Binder design against the Thermococcus mRNA interferase RelE/StbE

The target was the mRNA interferase RelE/StbE from Thermococcus.

Target sequence: MSSGGSWVYKLLFHREVLKDMKKIPPETQLRIKQVLQTLKIAPESIHKKPLKGYDDLFSVRVGDYRIIIEPNHEENIIFVWMISHRGKVYERLKRRKGE

Starting binder sequence: MEELKKELLERIDEILEEEEPYNIAMFLYMLYTEVVSDKEKRKVGADVFEYALEKIEERAEEIDEDDEDADEYEELKELIKEMLEELKKLEEEQ

Computed backbone of the complex, before any changes:
Amino acid sequence: MSSGGSWVYKLLFHREVLKDMKKIPPETQLRIKQVLQTLKIAPESIHKKPLKGYDDLFSVRVGDYRIIIEPNHEENIIFVWMISHRGKVYERLKRRKGE
Amino acid sequence: MEELKKELLERIDEILEEEEPYNIAMFLYMLYTEVVSDKEKRKVGADVFEYALEKIEERAEEIDEDDEDADEYEELKELIKEMLEELKKLEEEQ
Repeated sequence: MSSGGSWVYKLLFHREVLKDMKKIPPETQLRIKQVLQTLKIAPESIHKKPLKGYDDLFSVRVGDYRIIIEPNHEENIIFVWMISHRGKVYERLKRRKGE
Repeated sequence: MEELKKELLERIDEILEEEEPYNIAMFLYMLYTEVVSDKEKRKVGADVFEYALEKIEERAEEIDEDDEDADEYEELKELIKEMLEELKKLEEEQ
């Protein structure tokens, strides 16, 4: 029995995401880690909300926090732009993308 | 114990395959939080992260100070040293 082609995504992180993560309470960090692991293996099981104003960005909810991602399905890559409190997403994203 | 340490060292090697230092940093941080939260992994965590530091120091020595990644490798080394210091402290408390 041969296993079919199963595509696992590679996660890449913006250089500031570690700083984002370290500011978040530890119990929420654990939940975020679990979501990131699921994004690699079964991204379709994670609800992703399109981010208004950006064509290729999505928001993934984890409690009061949001993981902002840019999936590239052609290369099987998910780029993680930021992890932010829900009320700070657009303000912080503009700075991170040089806008 | 020896099997657990070998498993964690293999995960370090996989993490070190990342091209960018900040990706290495993020994956090392996530492994670190896993190790800190697990009583058995804490027993070998310092050894595992000393290995990670050694490998990163070897890479940093091969980078010209003018290289665009030089500052990022210095930040990565400092991160690993911070994690290692905490792991040694936790090991002593057991």

All structures and outcomes here were computed, and none was measured in an experiment.

1. Met26Glu with Glu82Arg ranked far lower than the starting binder, which remained the parent sequence. Binder Met26, on helix 2, had rested against the target's Phe13, Val17, Leu18 and Met21, while Glu82, on helix 4, grazed target Lys22. The candidate could not be placed reliably. A carboxylate on a hydrophobic patch and an arginine near a lysine were both plausible liabilities.

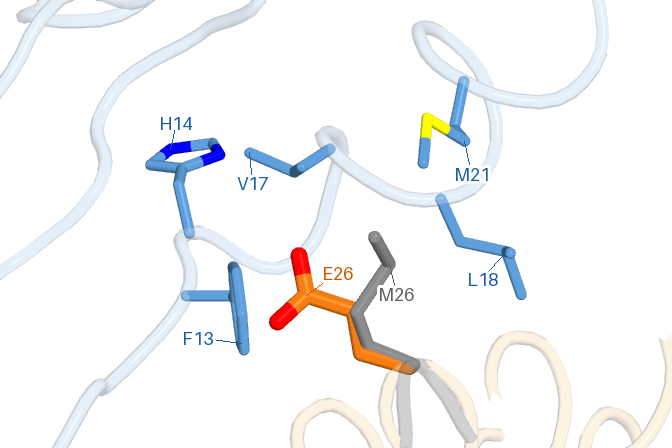
Met26Glu overlaid on the parent pose by target Phe13, Val17, Leu18 and Met21, with the old side chain gray, the new one orange and target residues blue. Each close-up shows one of several predicted models, with close polar atoms joined by dashes; the description keeps to bonds found in a majority of the models.

2. With Phe27His and Leu79Asp, predicted affinity was much higher, and this candidate became the parent sequence. Binder His27 kept the contact with target Phe13 and added Leu11. On helix 4, Asp79 still touched target Leu18 but also formed a salt bridge with Lys22, as did binder Glu82. Pairing that lysine with two acids may have driven the gain, although neither edit was tested alone.

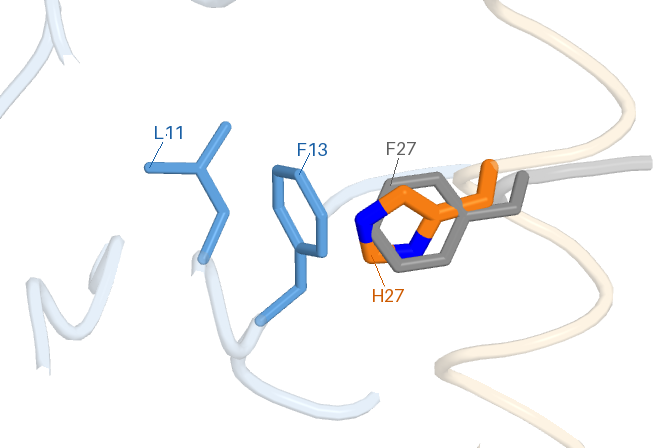
Phe27His beside target Leu11 and Phe13.

3. Tyr29His and Glu34Ser made the modelled interaction much weaker. Binder Tyr29 had lain across target Leu18, Met21, Lys22 and Gln29, hydrogen bonding to the last. The smaller histidine kept only Met21 of these and hydrogen bonded to target Lys33, while Ser34 gave up a salt bridge to that lysine. Either loss on helix 2 could have mattered.

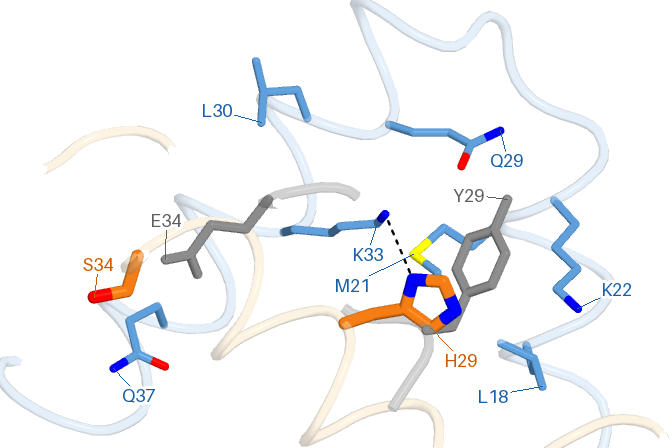
Tyr29His and Glu34Ser with target Leu18, Met21, Lys22, Gln29 and Lys33.

4. The pair Thr33Ala and Asp79Trp was predicted to be very damaging. Binder Thr33 had only brushed the target, whereas Asp79 had engaged its Leu18 and Lys22. No dependable pose emerged, but a bulky, neutral tryptophan could not have preserved the salt bridge, which suggested one cause.

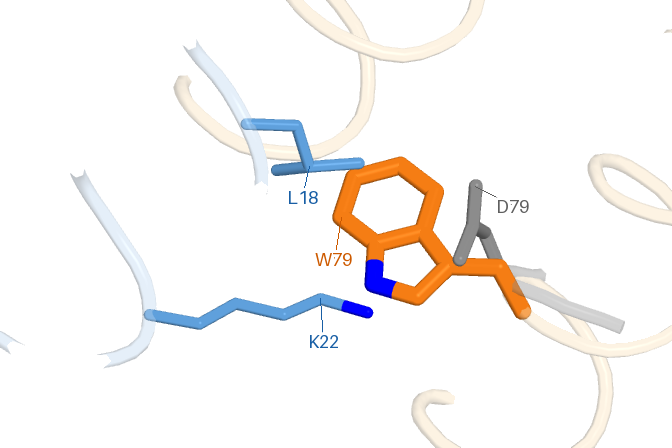
Asp79Trp overlaid on the parent pose near target Leu18 and Lys22.

5. The candidate carrying Glu10Ala and Glu82Leu ranked far lower than the parent sequence. Binder position 10, on helix 1, made no lasting contact in either form. Leu82 dropped the salt bridge to target Lys22, and the bridge from binder Glu34 to target Lys33 also disappeared. Lost charge pairing was a likely explanation.

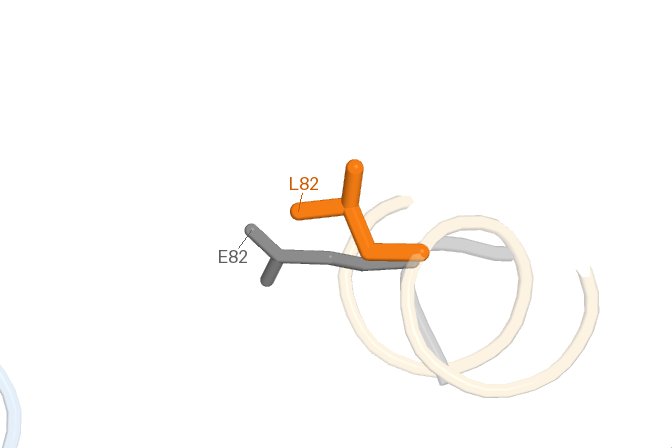
Glu82Leu, with the parent binder overlaid on the new pose and no target residue near enough to draw.

6. Met26Phe with Thr33Leu was predicted to be tolerated, ranking about level, and the parent sequence was retained. Binder Phe26 covered the same hydrophobic patch as methionine and reached target Leu36, while Leu33 settled against target Gln29 and Lys33. Losses elsewhere, including binder Glu34's salt bridge, may have offset the added packing.

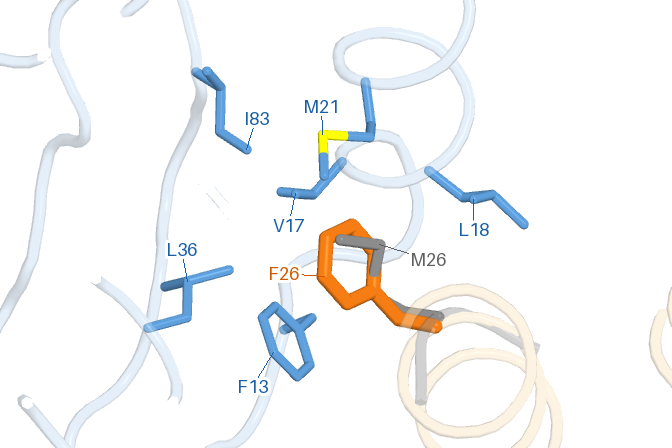
Met26Phe among target Phe13, Val17, Leu18, Met21 and Leu36.

7. After Glu14Arg and Glu72Lys, predicted affinity was much lower. Neither new side chain held a contact, and binder His27 lost touch with target Leu11. These small changes hardly explained the drop. Binder Glu72 had been near target Arg15, however, so reversing two charges may have been unfavorable against this basic surface.

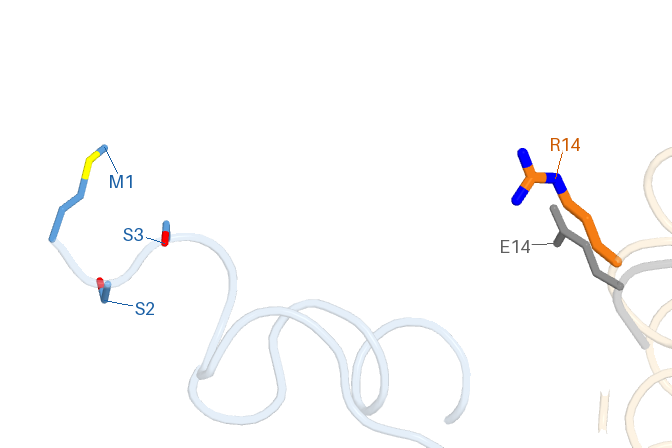
Glu14Arg with target Met1, Ser2 and Ser3.

8. Together, Glu10Lys, Glu14Tyr and Met30Ile greatly weakened the modelled interaction. The first two positions had no stable target contacts. Binder Met30 had touched target Phe13, Lys33 and Leu36, whereas isoleucine met Leu36 and Gln37. Binder Tyr29 also lost target Met21, Lys22 and its hydrogen bond to Gln29. Branching close to the backbone may have altered how helix 2 sat.

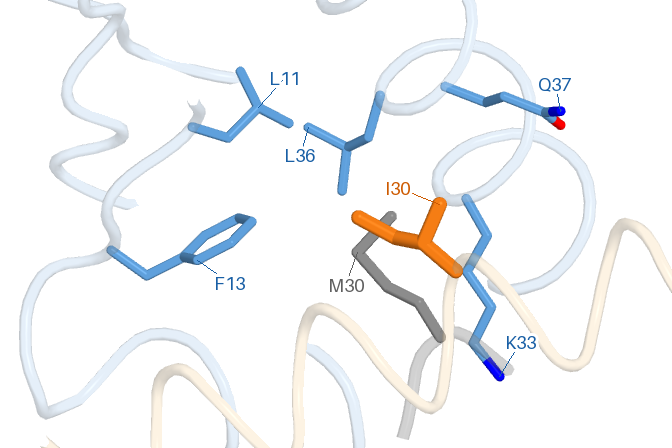
Met30Ile near target Phe13, Lys33, Leu36 and Gln37.

9. Ala25Val, Met26Leu and Tyr29Asn ranked far lower in combination. Binder Ala25 had just grazed target Leu18, while Met26 and Tyr29 had both covered Leu18 and Met21. The new pose was too uncertain to interpret, though shortening both large side chains probably left that surface poorly covered.

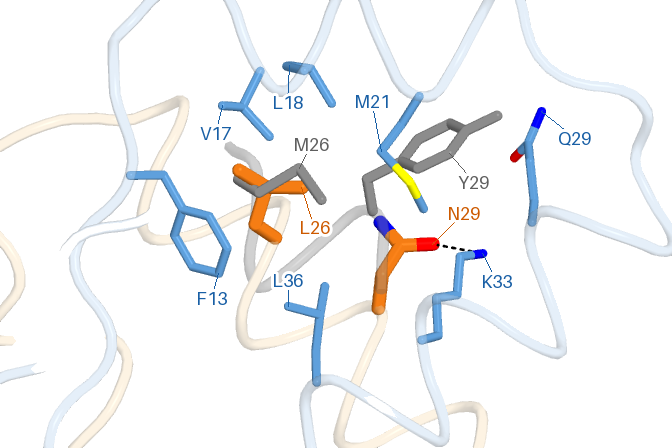
Met26Leu and Tyr29Asn with target Phe13, Leu18, Met21 and Gln29.

10. For Arg11Met with Tyr29Glu, predicted affinity was lower. Binder position 11 lost only a marginal contact with target Gln37. Glu29 formed a salt bridge with target Lys33, but the tyrosine's contacts vanished, along with binder Glu34's bridge to the same lysine. The new ion pair apparently did not make up for the aromatic packing.

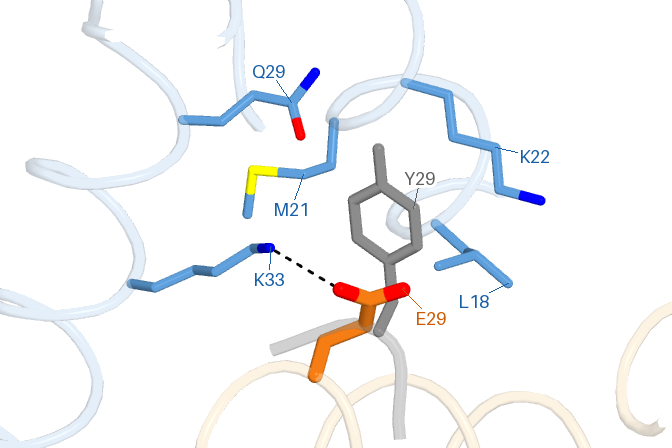
Tyr29Glu with target Leu18, Met21, Lys22, Gln29 and Lys33.

11. Tyr22Val, Glu62Lys and Glu72Asp strengthened the modelled interaction, and all three entered the parent sequence. Binder Val22 still lay against target Arg15, and Asp72 formed a salt bridge with that arginine, which glutamate had scarcely reached. Position 62, on helix 3, had no persistent contact. The bridge was the most evident explanation, perhaps helped by the smaller residue at binder position 22.

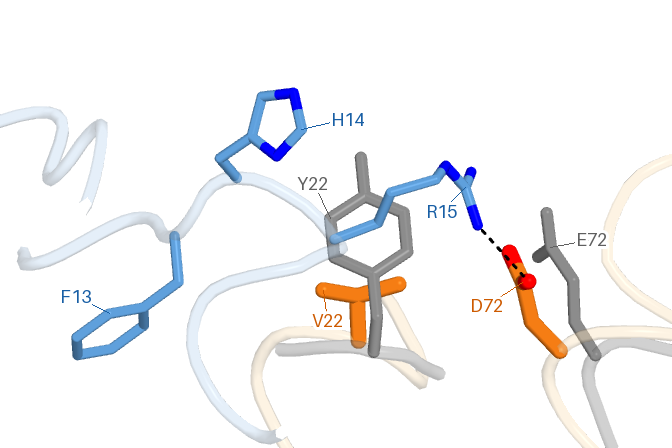
Tyr22Val and Glu72Asp beside target Phe13, His14 and Arg15.

12. The combination of Glu18Asp, Tyr29Phe and Glu34Lys was predicted to be severely damaging. Asp18, in a binder loop, gained a salt bridge to target Lys10. Phe29, lacking the hydroxyl, lost the hydrogen bond to target Gln29 and touched only Leu18 and Lys33. Binder Lys34 could not pair with target Lys33 as glutamate had. These losses seemingly outweighed the new bridge.

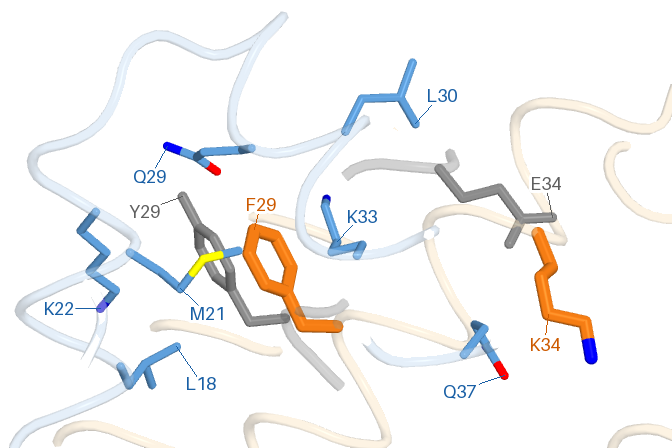
Tyr29Phe and Glu34Lys with target Leu18, Gln29, Lys33 and Gln37.

13. With Glu10Asp, Glu34Tyr and Glu82Trp, the candidate ranked far lower. It had no trustworthy placement on the target. Binder Glu10 had made no regular contact, but Glu34 and Glu82 had paired with target Lys33 and Lys22, respectively, so exchanging both acids for aromatics was the likelier cause.

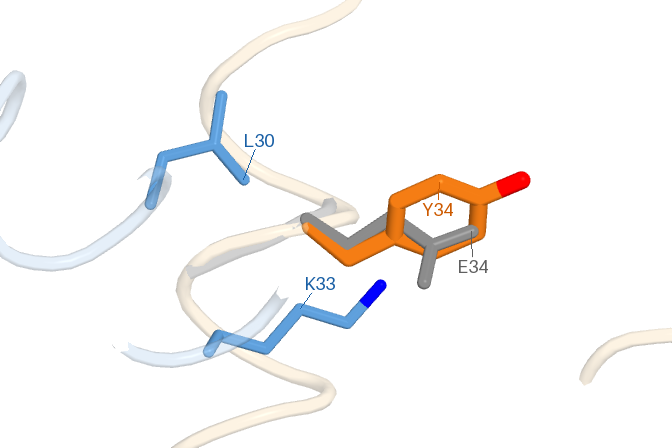
Glu34Tyr overlaid on the parent pose by target Leu30 and Lys33.

14. Val22Tyr, Met30Thr and Glu75Ala sharply lowered predicted affinity, and the complex could not be modelled with confidence. Binder Met30 had reached target Lys33 and Leu36, which a short, polar threonine might not do. Restoring tyrosine beside target Arg15 and removing an acid near target Lys19 could also have contributed.

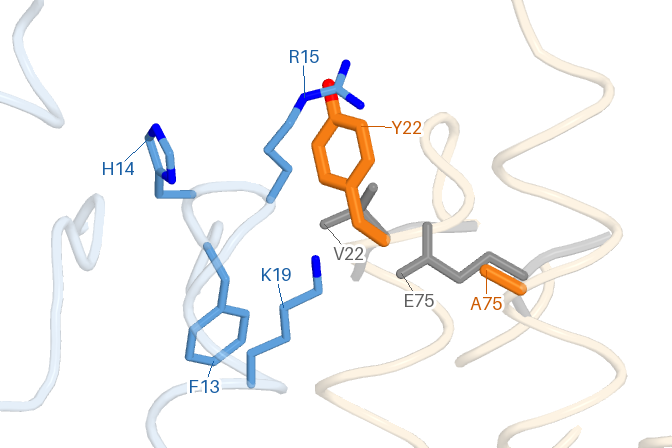
Val22Tyr and Glu75Ala near target Arg15 and Lys19.

15. Asn23Gln with Thr33Leu was predicted to be advantageous and gave the next parent sequence. Binder Gln23 preserved the contact with target Leu12 and the hydrogen bond to the Phe13 backbone. Leu33 leaned on target Gln29 and Lys33, and binder Ser37 reached target Leu30, although Glu34 lost its salt bridge. Added packing may have helped, but Thr33Leu had brought no net gain in candidate 6, so the accompanying edits seemed to matter.

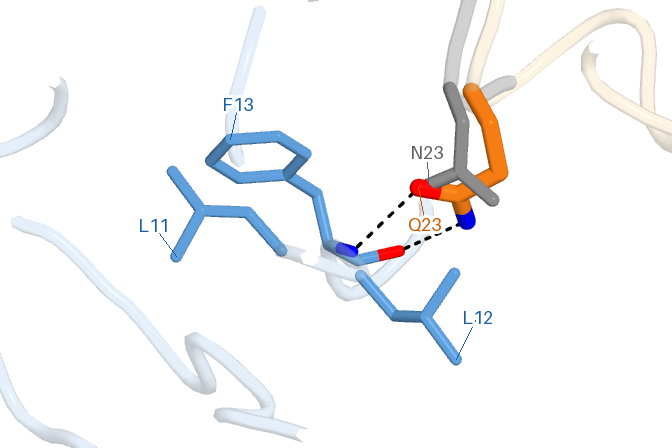
Asn23Gln alongside target Leu11, Leu12 and Phe13.

16. Under Val22Glu, Met26Ala and Glu82Ile, the modelled interaction became much weaker. Binder Ala26 retained only Phe13 of the target's hydrophobic patch, and Ile82 lost the bridge to target Lys22. Binder Glu22 touched target Arg15 without forming a salt bridge, while Asp72's bridge broke. Both packing and charge pairing appeared to suffer.

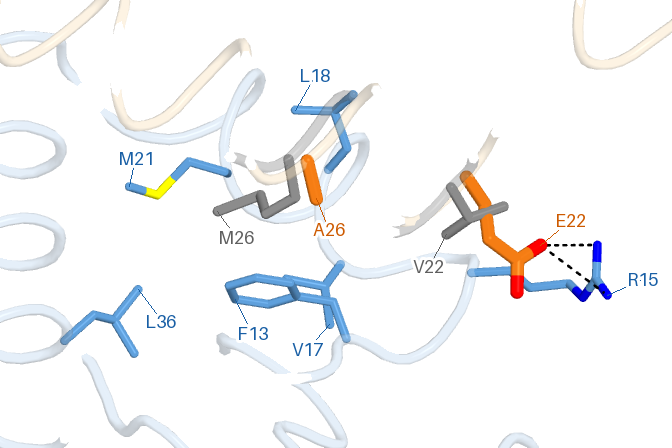
Met26Ala and Val22Glu with target Phe13, Arg15, Val17, Leu18 and Met21.

17. Val22Leu plus Glu34Lys ranked lower than the parent sequence. Binder Leu22 touched target Arg15 as valine had, and position 34 only skimmed target Lys33 before and after. The contacts offered little explanation, though repulsion between the two lysines was possible.

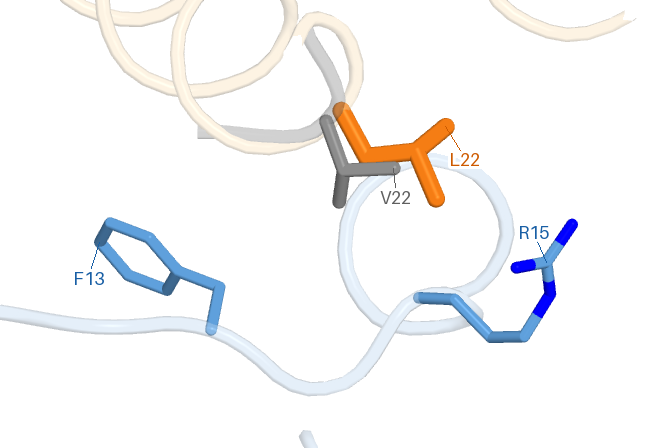
Val22Leu next to target Phe13 and Arg15.

18. Ile12Val, Met30Leu and Glu57Lys left predicted affinity essentially unchanged and were not carried forward. Binder positions 12 and 57 had no sustained target contacts. Leu30 met target Phe13, Lys33 and Leu36 just as methionine had, suggesting that leucine could fill the same role.

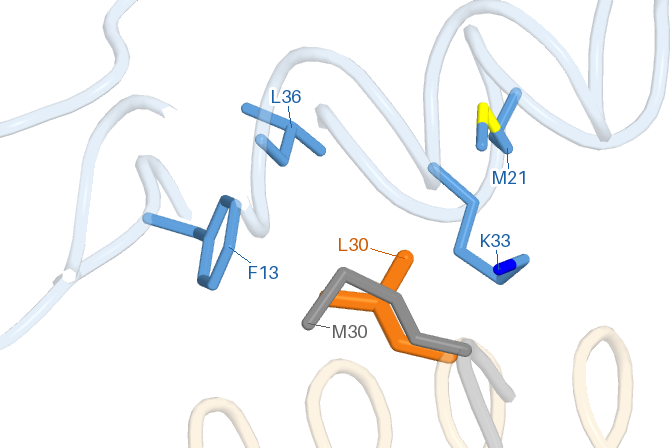
Met30Leu among target Phe13, Met21, Lys33 and Leu36.

Candidate 15 was the best design overall. It ranked far higher than the start, had a confidently predicted interface, and carried Tyr22Val, Asn23Gln, Phe27His, Thr33Leu, Glu62Lys, Glu72Asp and Leu79Asp.

Final binder sequence: MEELKKELLERIDEILEEEEPVQIAMHLYMLYLEVVSDKEKRKVGADVFEYALEKIEERAEKIDEDDEDADDYEELKEDIKEMLEELKKLEEEQ

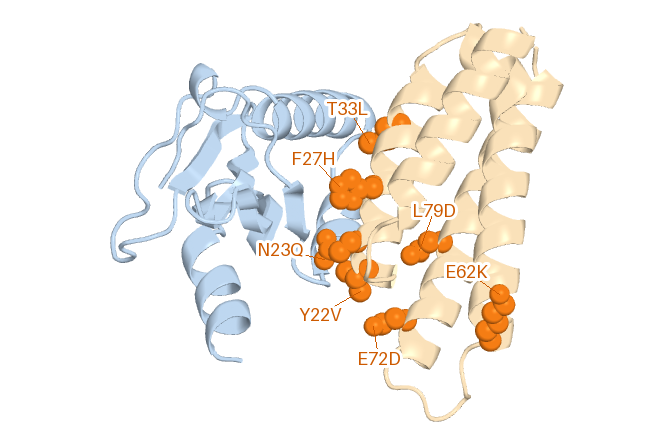
The final complex, with the target pale blue, the binder pale orange and side chains that differ from the start as orange spheres.

The predictions favored a largely hydrophobic face on binder helix 2, supported by acids on helix 4. Because edits always came in groups, preferences at single positions remain inferences. Position 26 suited a large nonpolar side chain, methionine or phenylalanine, over target Phe13, Val17, Leu18 and Met21. Position 29 suited tyrosine, which combined broad packing with a hydrogen bond to target Gln29. Position 30 accepted methionine or leucine. Around this core, binder Gln23 and His27 met the target strand at Phe13, Val22 met target Arg15, and Leu33 met target Gln29 and Lys33. On helix 4, the favored arrangement paired Asp72 with target Arg15, and both Asp79 and Glu82 with target Lys22.

The predictions argued against replacing binder Tyr29 or Glu82, placing small or charged residues at 26, using β-branched residues at 30, or putting positive charge opposite the target's basic side chains. Every candidate that replaced binder Glu34 also ranked lower, so an acid there looked worth keeping even though its salt bridge was absent from the final model.